# A nanobody against a Prevotellaceae DUF4248 domain-containing protein

The target, a DUF4248 domain-containing protein from Prevotellaceae: MKKDYISKHDLAHEFFPDAERHVAVNHLMRWINRCPPLVEKLRACGYRTKKRYFSPVQREIIYDFIGDP

The starting nanobody, numbered sequentially along its chain: QVQLQESGGGLVAAGGSLRLSCAASGNIFDILVVGWYRQAPGKERELVASIRGGRKTNYADSVKGRFTISRDNAKNTVYLAMASLKPEDTAVYYCAAAEISRVYGYEPRIEEYQYWGQGTQVTVSS

Every structure and change in binding described here is computed, not measured.

## The three CDR loops

The first trial puts histidine in place of the binder's Phe29 in CDR1 and tryptophan in place of Tyr104 in CDR3. It ranks about level with the starting design, which remains the running best. Neither has a reliably modelled position on the target, so contacts cannot be compared.

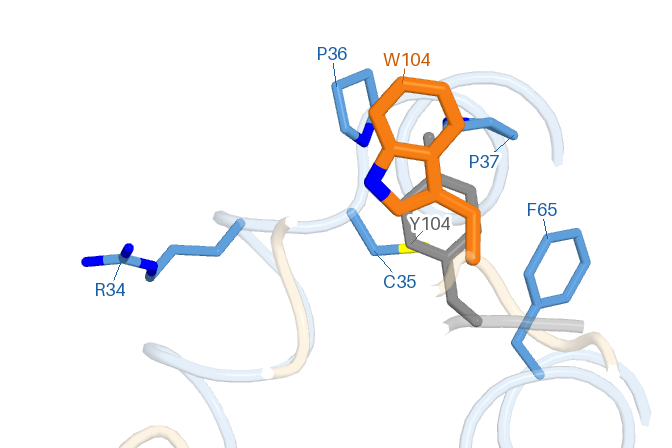
Tryptophan (orange) in place of Tyr104 (gray), with target residues including Pro37 and Phe65 (blue). In every panel, a dashed line is a polar contact in that particular model; a bond that most other predictions lack is treated as absent in the text.

Trial 2 pairs tryptophan in place of Tyr104 with asparagine in place of Gly53 in CDR2. Predicted binding is essentially unchanged, and the placement remains uncertain.

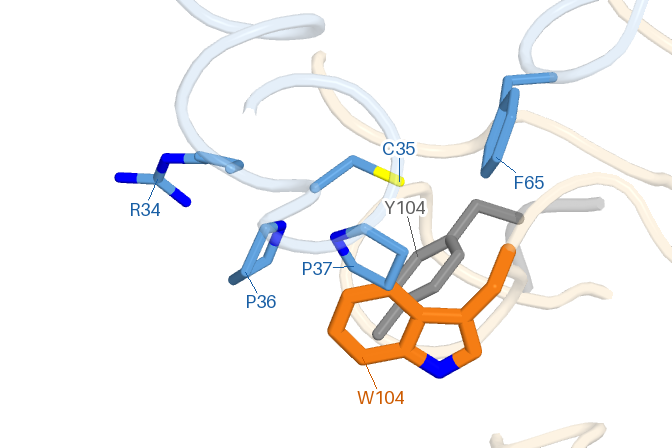
Tryptophan in place of Tyr104, with target Arg34, Cys35, Pro36, Pro37 and Phe65.

With asparagine in place of Gly53 and leucine in place of Arg55, both in CDR2, trial 3 also ranks about the same. There are still no trustworthy contacts to interpret.

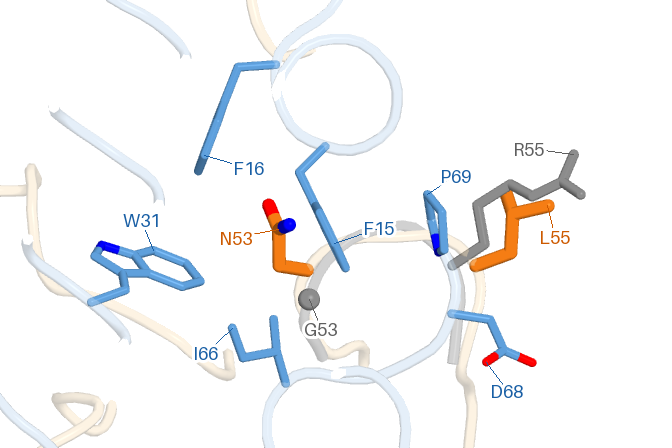
Asparagine in place of Gly53 and leucine in place of Arg55, with target Ile66, Asp68 and Pro69.

Trial 4, with glutamine in place of Asp30 in CDR1 and isoleucine in place of Tyr104, ranks lower. It removes a negative charge and an aromatic ring, but without a dependable structure the cause is unclear.

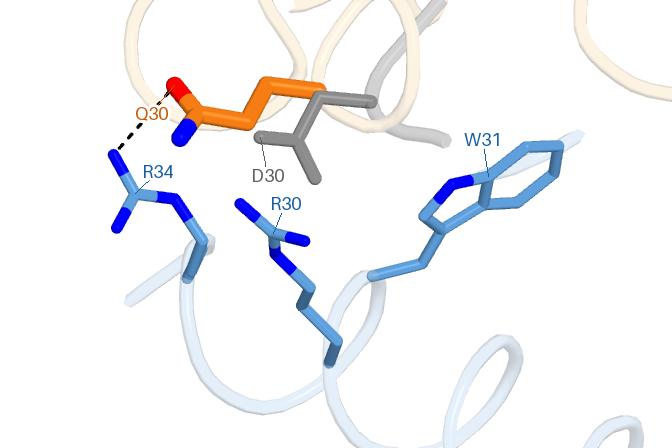
Glutamine in place of Asp30, with target Arg30, Trp31 and Arg34.

## CDR2, CDR3 and the target's C-terminal end

Trial 5 puts arginine in place of Lys56 in CDR2 and methionine in place of Val103 in CDR3. This is a far better predicted binder and becomes the running best. The complex is now well defined: Arg56 lies against target Gly67 and Asp68, forming a salt bridge with the latter, while Met103 only grazes target Cys35, Pro37 and Phe65. Arginine's broad charged group may meet the carboxylate better than lysine does, though either mutation could be responsible.

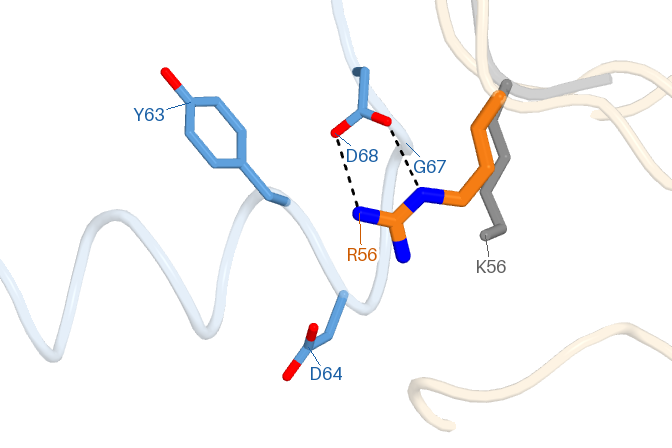
Arginine in place of Lys56, with target Tyr63, Asp64, Gly67 and Asp68.

Trial 6 combines valine in place of Leu32 in CDR1 with histidine in place of Arg52 and methionine in place of Gly54 in CDR2. Together they are predicted to stabilize the complex greatly, and all are carried forward.

Val32 keeps target Trp31 but lets go of Ile66. His52 drops arginine's hydrogen bond to the target's Asp64 backbone, retains that to Phe65, and adds a backbone pairing with Asp68. Met54 preserves its own backbone bond to Asp68 and lays a nonpolar side chain on target Pro69. Binder Ile100 and Met103 also settle against target Phe65, suggesting a closer fit across both loops that cannot be credited to one mutation.

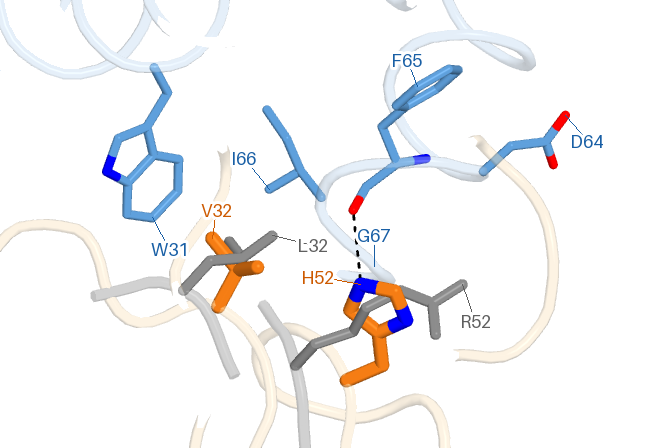
Histidine in place of Arg52 and valine in place of Leu32, with target Trp31, Phe65 and Ile66.

Leucine in place of Arg55 and glutamine in place of Gly105 in CDR3 make trial 7 rank far lower. Leu55 still rests on target Pro69 but cannot donate arginine's hydrogen bond to its backbone. Gln105 bonds to target Lys41 and leans on Phe65, and binder Arg56 gains a salt bridge with target Asp64. However, binder Ile100 and Met103 come off Phe65, so the losses apparently outweigh the new polar contacts.

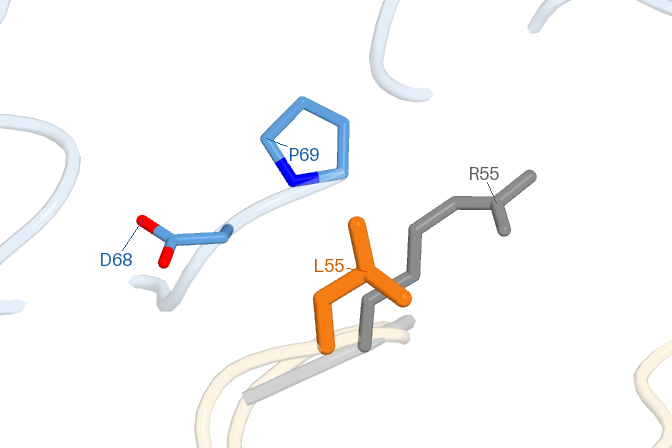
Leucine in place of Arg55, with target Asp68 and Pro69.

Trial 8 has threonine in place of Gly53, valine in place of Met103 and phenylalanine in place of Gly105. It is a much poorer predicted binder, with no reliable placement. In the running best, Gly53 pairs its backbone with target Ile66 and Met103 rests on target Phe65. Added bulk at 53 or 105 might crowd the interface, and valine has less reach than methionine.

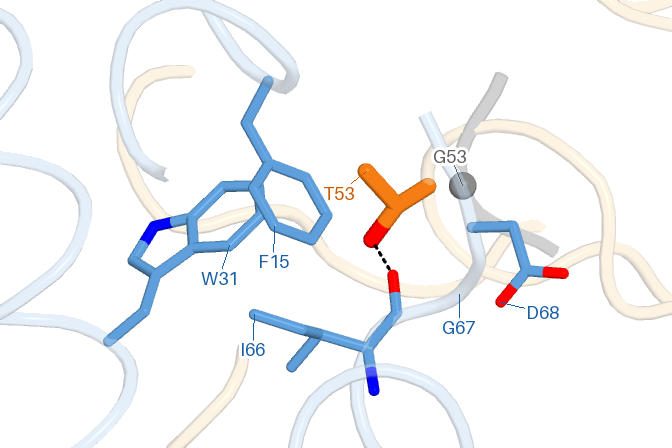
Threonine in place of Gly53, with target Phe15, Trp31 and Ile66.

## The target helix from His27 to Arg34 and its neighbours

In trial 9, asparagine in place of Asp30 and aspartate in place of Ser101 in CDR3 are predicted to destabilize the complex severely, leaving its geometry uncertain. Binder Asp30 forms salt bridges with target Arg30 and Arg34, which neutral asparagine cannot do. Ser101 only brushes Arg34, and a negative charge there does not appear to compensate.

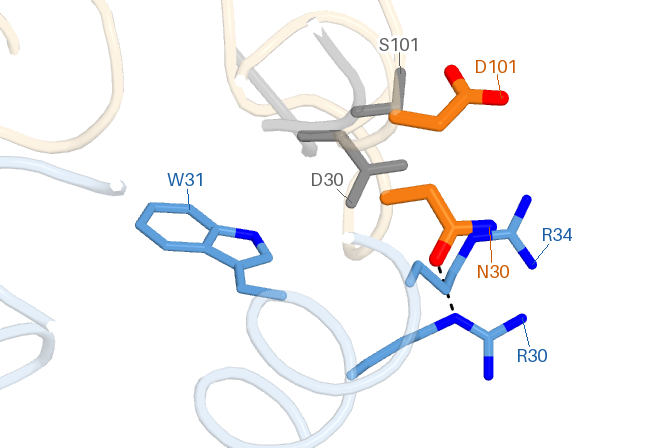
Asparagine in place of Asp30 and aspartate in place of Ser101, with target Arg30, Trp31 and Arg34.

Trial 10 puts isoleucine in place of Phe29 and phenylalanine in place of Ser101, and ranks far lower. Local contacts do not explain this: Ile29 keeps the backbone hydrogen bonds with target His27 and Trp31 and the packing against His27 and Arg30, while Phe101 still hardly meets target Arg34. The cost may lie further away. Although Val32 reaches target Ile66, His52 loses its backbone bond to target Asp68, and Ile100 and Met103 leave target Phe65.

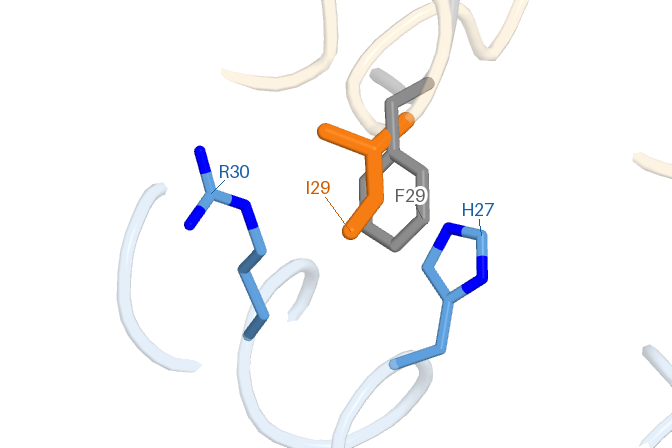
Isoleucine in place of Phe29, with target His27 and Arg30.

Leucine in place of Gly53 and serine in place of Ile100 in CDR3 give a far poorer predicted binder in trial 11, one that cannot be placed with confidence. Ile100 ordinarily covers target Trp31, Cys35 and Phe65, a hydrophobic patch ill suited to a small polar serine. Leucine might also obstruct the close backbone approach at 53.

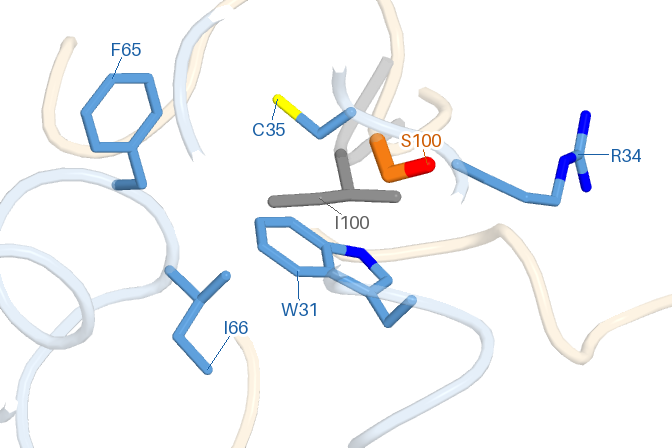
Serine in place of Ile100, with target Trp31, Cys35, Phe65 and Ile66.

Trial 12, with asparagine in place of both His52 and Ser101, ranks much lower. Asn52 stays against target Ile66 and Gly67 but trades histidine's hydrogen bonds with target Phe65 and Asp68 for bonding to the Gly67 backbone. Asn101 remains marginal, and binder Ile100 loses Phe65. The altered bonding may shift how the loops sit.

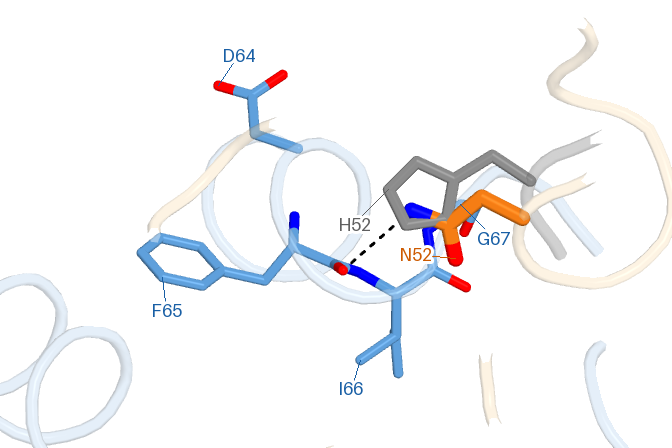
Asparagine in place of His52, with target Phe65, Ile66 and Gly67.

Trial 13, with leucine in place of Phe29 and glutamine in place of Tyr104, ranks higher and becomes the running best. Leu29 preserves the contacts with target His27, Arg30 and Trp31, so an aromatic ring seems unnecessary there. Gln104 gives up tyrosine's packing against target Pro37 and only skims Phe65, while binder Met54 gains target Phe16. That extra hydrophobic contact may help, but neither mutation is tested alone.

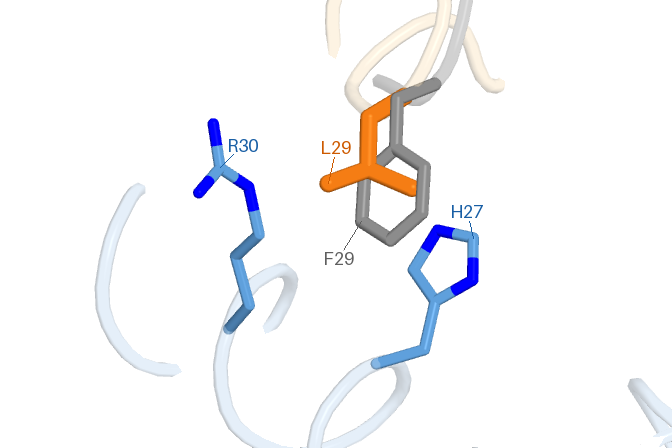
Leucine in place of Phe29, with target His27 and Arg30.

Serine in place of Asp30 and lysine in place of Arg55, in trial 14, are predicted to destabilize the complex strongly. Ser30 offers a hydrogen bond to target Arg34 where aspartate had salt bridges, and neighbouring Leu29 loses its packing against target His27 and Arg30. Lys55 keeps the positive charge but not the hydrogen bond to target Pro69. Both sites plausibly contribute.

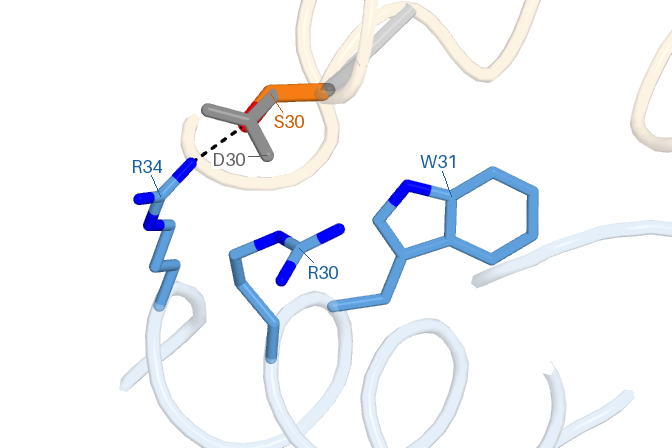
Serine in place of Asp30, with target Arg30, Trp31 and Arg34.

Trial 15 introduces leucine in place of Asp30, arginine in place of Ser101 and leucine in place of Gly105. It ranks far lower, and no dependable structure emerges. Removing the acidic partner of target Arg30 and Arg34 while adding a positive charge nearby is probably unfavorable, and bulk at 105 may add to the cost.

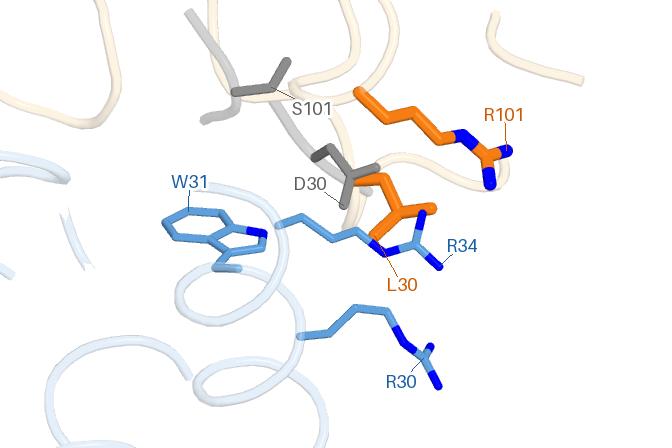
Leucine in place of Asp30 and arginine in place of Ser101, with target Arg30, Trp31 and Arg34.

## The target segment from Asp64 to Pro69

With asparagine in place of His52 and tryptophan in place of Gly105, trial 16 is a much poorer predicted binder. Trp105 leans on target Asp64, but Asn52 makes only faint contact along target Phe65 to Asp68. Binder Gly53 loses its backbone bond to target Ile66, and Ile100 loses target Phe65. Since Asn52 stays closer in trial 12, the large tryptophan may be propping the surfaces apart.

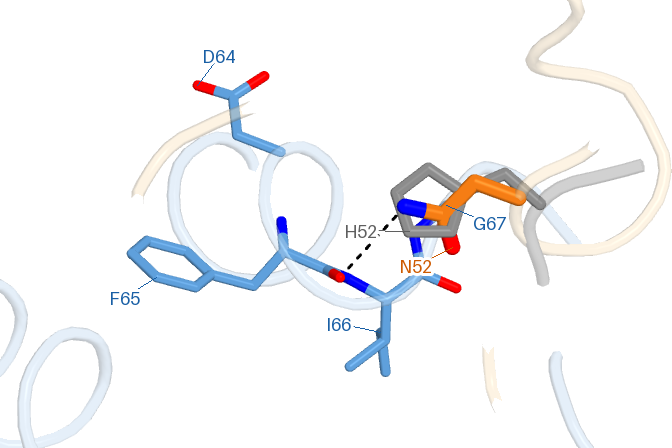
Asparagine in place of His52, with target Asp64, Phe65, Ile66 and Gly67.

Trial 17 puts tryptophan in place of Ser101, arginine in place of Gln104 and valine in place of Gly105. The design ranks far lower. Trp101 and Arg104 remain peripheral, while Val105 meets target Phe65 and Val32 reaches target Ile66. Binder Ile100 and Met103 lose Phe65, and Met54 loses target Phe16. As in trial 7, a side chain at 105 may displace more useful packing.

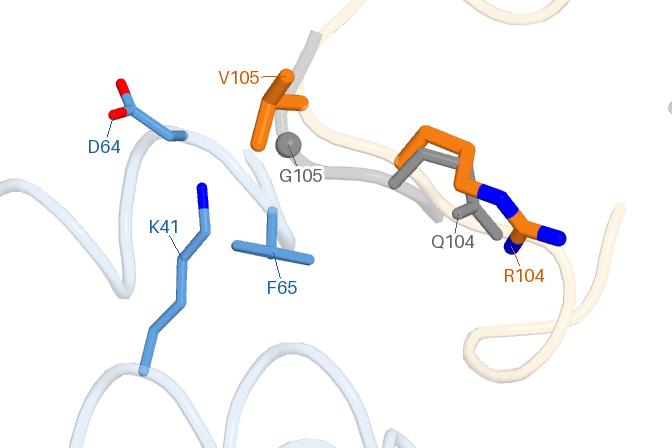
Valine in place of Gly105 and arginine in place of Gln104, with target Lys41, Asp64 and Phe65.

In trial 18, isoleucine in place of His52 and tryptophan in place of Arg55 are predicted to destabilize the complex. Ile52 still lies on target Ile66 and Gly67, and Trp55 on target Pro69, but binder positions 52 to 55 all lose their hydrogen bonds to the target backbone. Val32 gains target Ile66 and Arg56 bonds to the backbone of target Asp64, seemingly too little to replace that pairing.

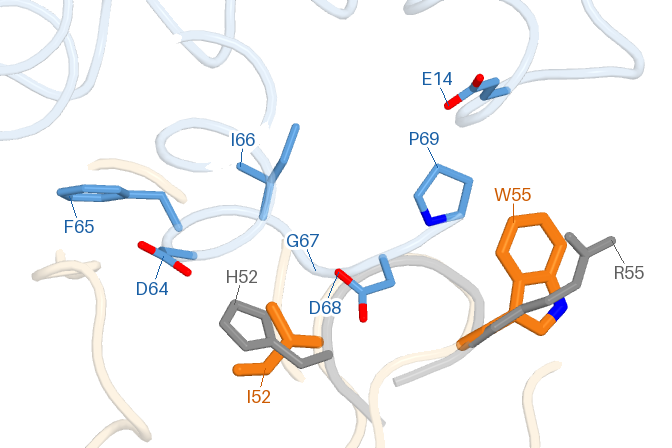
Isoleucine in place of His52 and tryptophan in place of Arg55, with target Ile66, Gly67, Asp68 and Pro69.

## The whole interface

The best design comes from trial 13 and ranks far higher than the start. It carries Leu29, Val32, His52, Met54, Arg56, Met103 and Gln104: QVQLQESGGGLVAAGGSLRLSCAASGNILDIVVVGWYRQAPGKERELVASIHGMRRTNYADSVKGRFTISRDNAKNTVYLAMASLKPEDTAVYYCAAAEISRMQGYEPRIEEYQYWGQGTQVTVSS

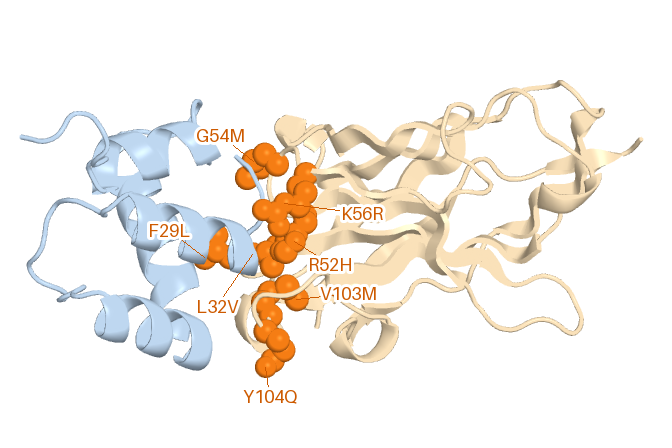
The final complex, with the target pale blue, the binder pale orange and side chains that differ from the start as orange spheres.

The predictions favor a CDR1 with aspartate at 30 facing target Arg30 and Arg34, flanked by nonpolar Leu29 against target His27 and Val32 against target Trp31. In CDR2, they favor backbone pairing with the target's C-terminal end, with histidine at 52, glycine at 53, and methionine at 54 against target Phe15, Phe16 and Pro69. Arginines at 55 and 56 engage target Pro69 and Asp68, respectively. In CDR3, hydrophobic Ile100 and Met103 cover target Phe65, with Ile100 also reaching Trp31, Cys35 and Ile66.

The predictions disfavor designs that neutralize Asp30, make Ile100 small and polar, replace His52 or Arg55, or enlarge Gly53, Ser101 or Gly105 within this interface. Because the mutations always come in combinations, each single-position preference remains an inference.